Designing a minibinder against a bacterial CoA-binding protein

The target was a CoA-binding protein from the Terrabacteria group, or possibly one domain of it: MLITQNDTALRNLLTSAHVIAVVGHSDRPYRTSYQIAAYLRRVGYKVYPVNPEISSVDGEICYPSLADVPEPIDIVNVFRRSEFLADVVEQAAKVKAKAVWAQLGVESKAAVTAAEVAHLPLIMDACIKVVHRNLIG

The starting binder had 75 residues: GQEEEEEEASGYRRVLLNLERNGVSTFVFVRVPVPVARALEEVARSGDEAAAQRMARAVFEAAMARRERRRARYQ

Modelled complex:
């Protein structure tokens, strides 16, 4: 059970969000980042893949950075190693994203500090699909 | 449910911490011993937000320290 101090805040974030940027999106269908992005599209989110190492996902543009995404981002969903998370938080703040959501195994104390400085909500070490199913589903 | 029962059997639960500073919330999932999870819930019910925040941050720091030690062992 994911009983927490504030499930309401997470539910509100997920219901109010429309645009999600998936940082570290893979172009390979068996990779978790691809599968989670597919779920997010299926449940109604507009998903932008962001990965400087690939140019396309299923024939659609994959953006090299958050700054290149052509519309405001509500959630930045992160599939990068934990050592990069603080930098992603800083870039999310620069583009005025509403929140950063780091996936399973992605977490760092530096990212917490960056989020607090930037006044940007941060979720870490959680699968957005699992939480969405539990709170919205 | 089933997830809660499995976590209880292991002696650990996954909890979502709310770390607040200057009005900013950071939500972190951590695994903690069941007695710690119960203490977190009890302080949250007390309505003492300062105590809840102090405990959540202490639990977060301990969890991160344990994860860092575990990673070092598997290098």

The site centered on a target strand, L122 to M124, whose backbone paired with the binder's second strand. On one side lay target N6 and L10, and on the other target V112 with the charged E107, K109 and E116. All structures and binding effects described here were computed, not measured. Each substitution was made in the template, meaning the best binder so far.

The first design carried E3K, in the first helix, where glutamate had no lasting contact with the target. Predicted affinity was essentially unchanged, and the template stayed. The lysine only grazed target L104, probably too little contact for the charge reversal to matter.

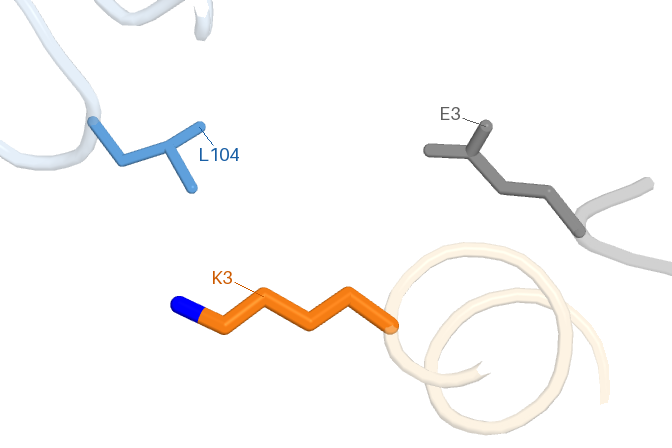
E3K near target L104, with the old side chain gray, the new one orange and the target blue. Dashes in these pictures mark polar contacts in a single prediction; the text goes by what most predictions agree on, which may be fewer bonds.

E42A removed a second-helix glutamate that also lacked a steady partner. The predicted effect was neutral, and the substitution was not kept. Alanine likewise stayed clear of the target, although binder A44 now met target L2.

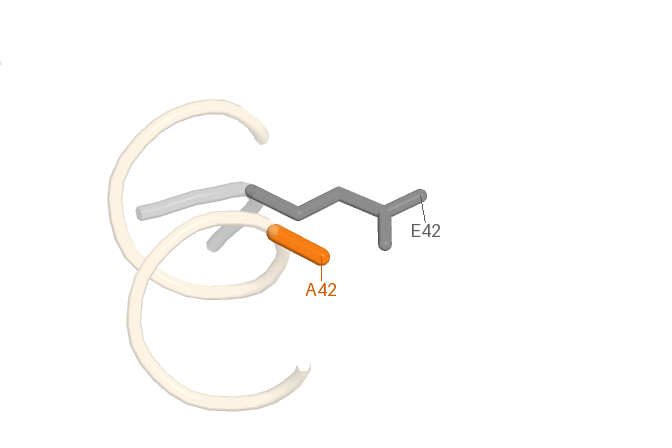
E42A, with no target residue near enough to draw.

L16R replaced a first-strand leucine that rested against target L10. It was predicted to destabilize the complex and was dropped. The arginine could not be placed reliably, so a clash between its charge and a nonpolar surface is only a tentative explanation.

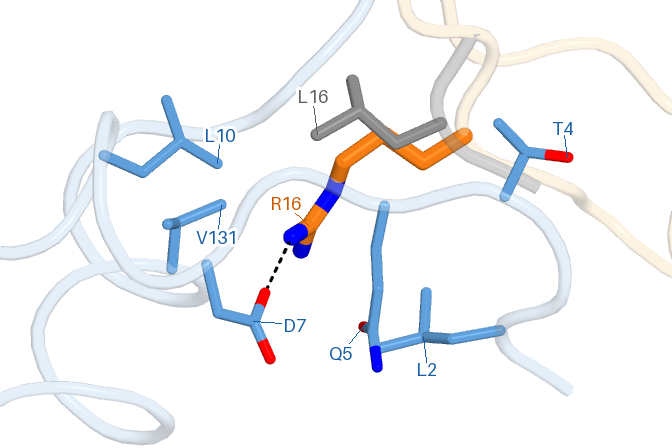
L16R among target L2, D7, L10 and V131.

E68D shortened a third-helix glutamate that brushed target K109. Affinity was expected to stay about the same, so the template stood. Aspartate found no steady partner and binder F27 lost contact with target I123, apparently at little cost.

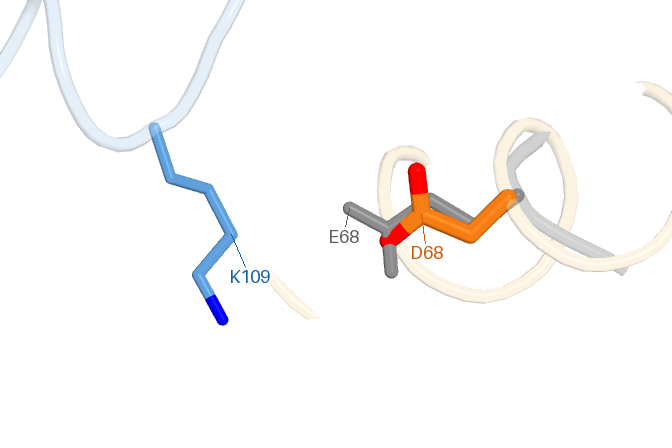
E68D beside target K109.

The next design combined F29N and R67K. In the second strand, F29 had made a backbone hydrogen bond with target M124 and touched target A126 and V131. In the third helix, R67 had formed salt bridges with target E107 and D125. The pair was predicted to stabilize the complex and became the template. N29 lay against target D125 and hydrogen-bonded to its backbone, while K67 kept only the bridge to target E107. The binder's first strand also gained contacts with target L2 and I3. An amide plausibly suited the exposed loop backbone, but this design could not separate the two substitutions.

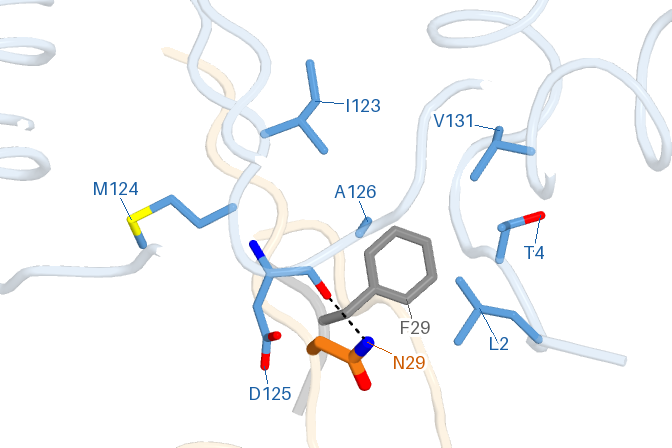
F29N with target M124, D125, A126 and V131.

L16M changed a leucine that by now touched target L2, T4, I123 and A126 and paired with the backbone of target I3 and Q5. It was expected to enhance affinity and was carried forward. M16 lay against target L10 and made a backbone hydrogen bond to target N6. Binder V24 also gained target L120 and P121, and binder T26 gained target V112. The flexible, unbranched methionine may have let the whole sheet settle more closely.

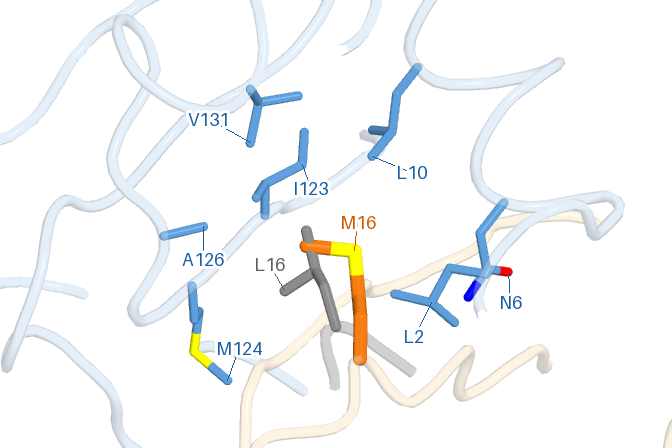
L16M with target L2, N6, L10 and I123.

F27L altered the middle of the second strand, where phenylalanine contacted target N6, A9, L10 and I123 and shared backbone hydrogen bonds with target L122 and M124. The predicted effect was positive, making this the new template. Leucine kept everything except the contact with target A9. A smaller hydrophobic group perhaps fitted more easily, though the contacts alone did not explain the gain.

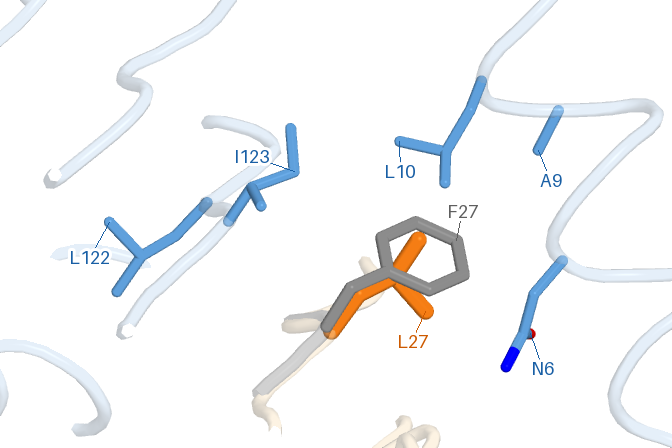
F27L among target N6, A9, L10 and I123.

M16S replaced the methionine lying on target N6 and L10. This was predicted to destabilize the complex greatly and was rejected. Serine merely skimmed target M1, and binder L19 and V24 lost contacts too. It was probably too short and polar to cover target L10.

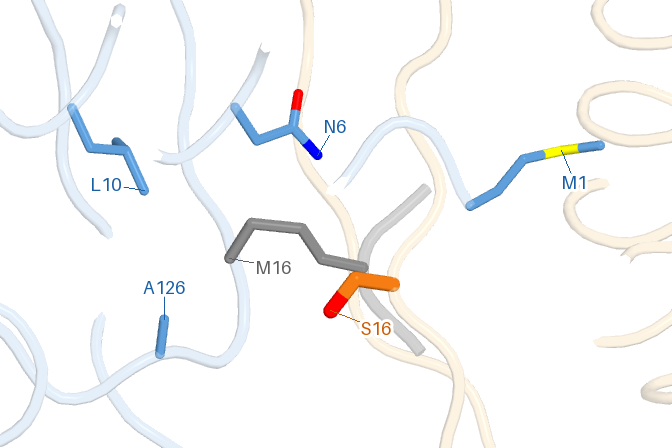
M16S with target M1, N6 and L10.

N29F restored phenylalanine where asparagine had bonded to the backbone of target D125. The predicted effect was strongly negative, so N29 remained. The ring touched target I123 and A126 and strand pairing survived, but the bond to target D125 vanished. This single reversal showed that the predictions preferred asparagine in this template, likely for that bond.

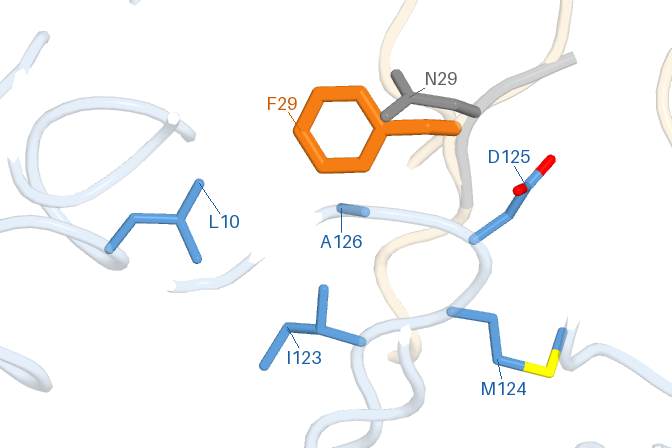
N29F with target I123, D125 and A126.

R14S and V28I came together. R14 had lightly touched target L104 and D125, while V28 sat on target M124. The design was expected to reduce affinity and was set aside. S14 had no steady contact, and I28 reached target E107 as well as M124. Either the lost positive charge or the added bulk could have been responsible.

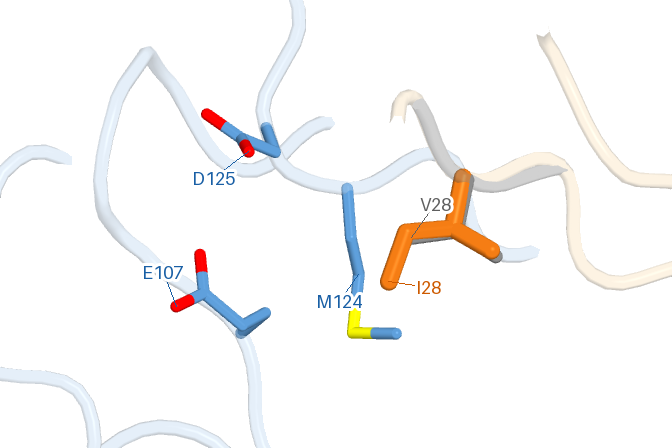
V28I with target E107, M124 and D125.

Another design paired M16L with F60L. M16 had covered target N6 and L10, and F60, in the third helix, had spanned target K109, V112 and M124. Together they were predicted to destabilize the complex severely, and neither was kept. The binder shifted, L16 held target N6 but not L10, and L60 had no stable contact. Packing was thus lost on both sides of the paired strands, and either loss may have contributed.

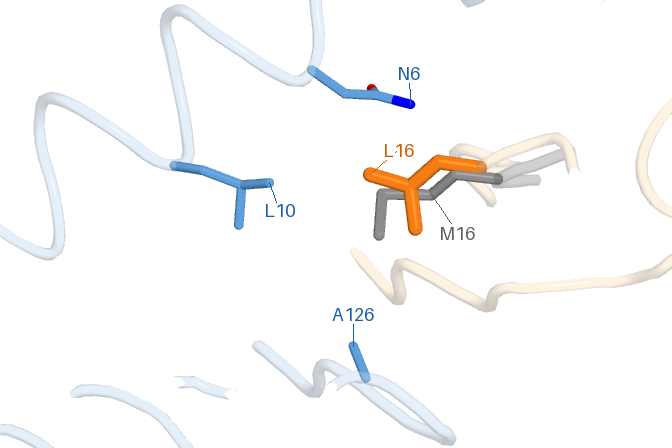
M16L with target N6, L10 and A126.

S25T and L27A changed two residues that paired with the target strand, with L27 also touching target N6, L10 and I123. The predicted effect was very negative, and the template stood. The backbone bonds persisted, but the alanine side chain reached only target I123. Lost hydrophobic packing was a likely cause, although a cost from threonine could not be excluded.

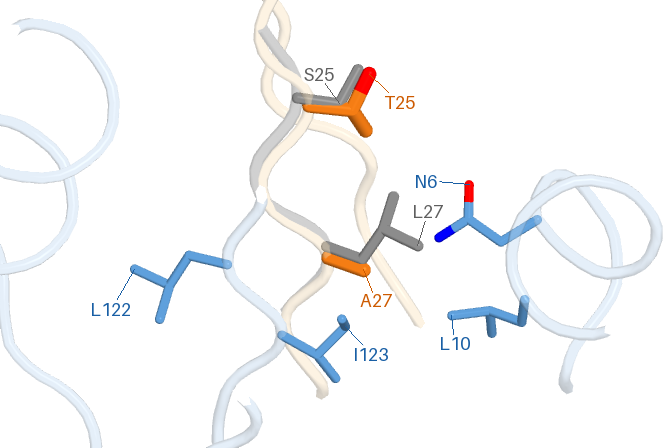
L27A and S25T with target N6, L10, L122 and I123.

L19F enlarged a first-strand leucine that leaned on target V112. Expected to reduce affinity, it was not adopted. The ring still met target V112, but binder T26 lost target V112 and L122, and binder L27 lost target I123. The extra bulk seemed to disturb the neighboring strand.

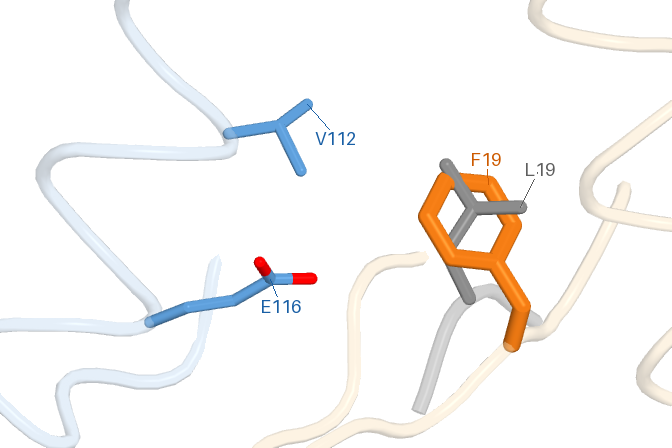
L19F near target V112 and E116.

F60M exchanged the ring over target K109, V112 and M124 for a flexible chain. It was predicted to destabilize the complex sharply, so F60 stayed. Methionine made only a glancing contact with target K109, suggesting that this patch needed the breadth of a ring as well as nonpolar character.

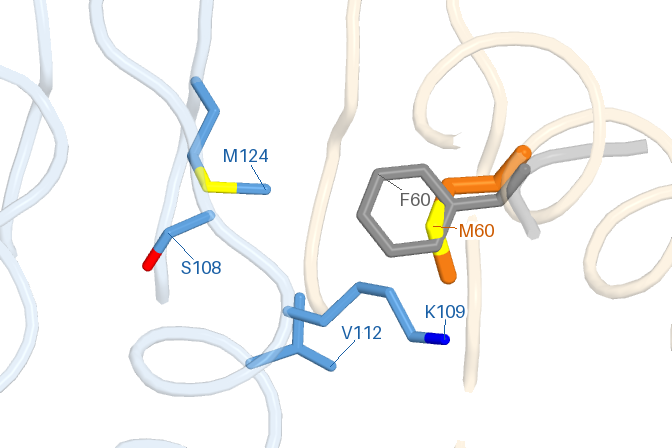
F60M with target K109, V112 and M124.

L27E put a carboxylate where leucine met target N6, L10 and I123. The design was expected to reduce affinity greatly and was discarded. Glutamate kept the strand pairing and hydrogen-bonded to target N6, but lost target L10. One new bond probably could not repay the cost of stripping water from a charge among hydrophobic residues.

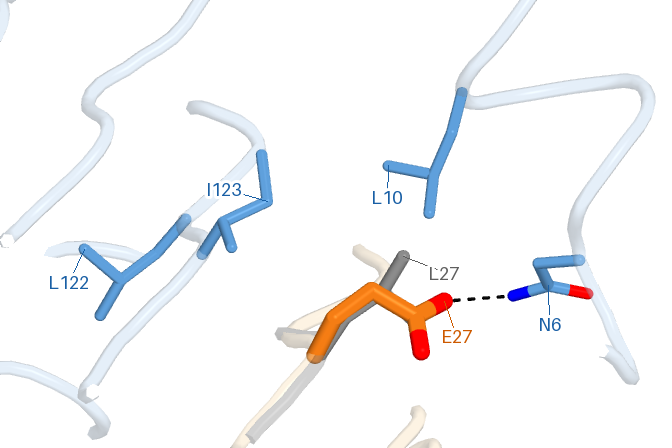
L27E among target N6, L10 and I123.

L19V shortened the leucine on target V112. Its predicted effect was strongly negative, and leucine was retained. Valine made no steady contact, and binder R21 and R57 lost their salt bridges to target E116, although binder N22 gained a hydrogen bond there. Taken with L19F, this suggested a narrow tolerance for size.

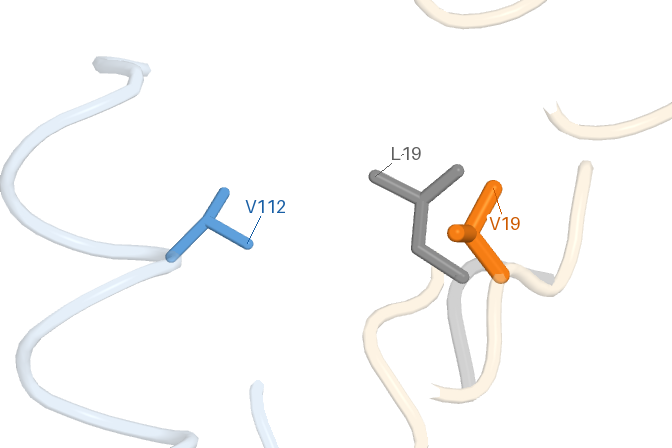
L19V beside target V112.

S25D changed a serine whose backbone bonded to target L122. It was predicted to destabilize the complex and was left out. The backbone bond remained, while binder V24 lost target P121. The contacts explained little, but aspartate's low preference for strands may have mattered.

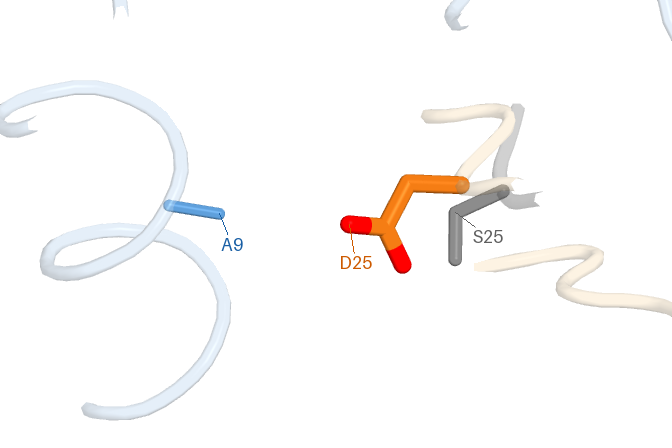
S25D near target A9.

E61Q and M64S altered the third helix, where E61 formed a salt bridge with target K109 and M64 lay across target E107 and K109. The pair was expected to reduce affinity, leaving the template unchanged. Q61 only brushed target K109, and S64 kept that residue but lost target E107. The missing charge, the reduced packing or both could account for this.

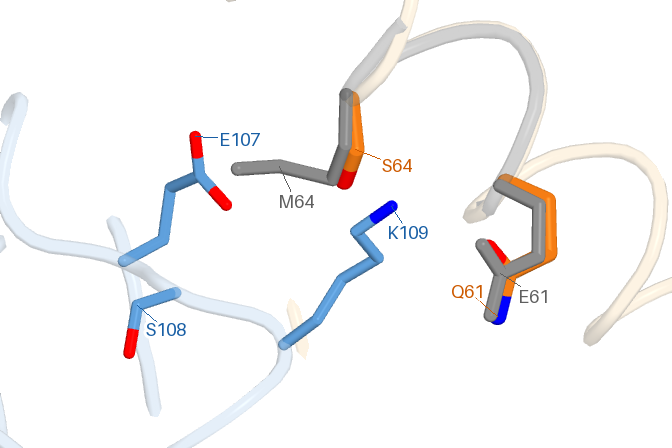
M64S and E61Q with target E107, S108 and K109.

The best design overall carried L16M, F27L, F29N and R67K, and was predicted to form a far more stable complex than the starting binder, with a confidently modelled interface: GQEEEEEEASGYRRVMLNLERNGVSTLVNVRVPVPVARALEEVARSGDEAAAQRMARAVFEAAMARKERRRARYQ

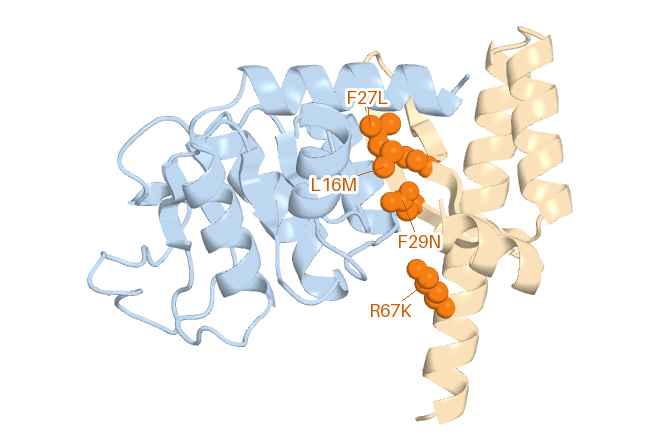
The final complex, with the target pale blue, the binder pale orange and the substituted side chains as orange spheres.

For this target, the predictions favored a binder strand paired with target L122 and M124 through positions 25, 27 and 29, with well-fitted nonpolar groups on both sides. Toward target N6 and L10, they preferred methionine at binder position 16 and leucine at 27. Toward target V112, they preferred leucine at 19 and phenylalanine at 60. Position 29 did best with asparagine, which could bond to the backbone of target D125. Around this core, the favored design matched charges, pairing binder R21 and R57 with target E116, binder E61 with target K109, and binder K67 with target E107, while binder M64 added packing.

The predictions disfavored charged or small side chains at 16 and 27, a larger or smaller residue at 19, aspartate at 25 and loss of the ring at 60. Substitutions at the outlying positions 3, 42 and 68 made little predicted difference.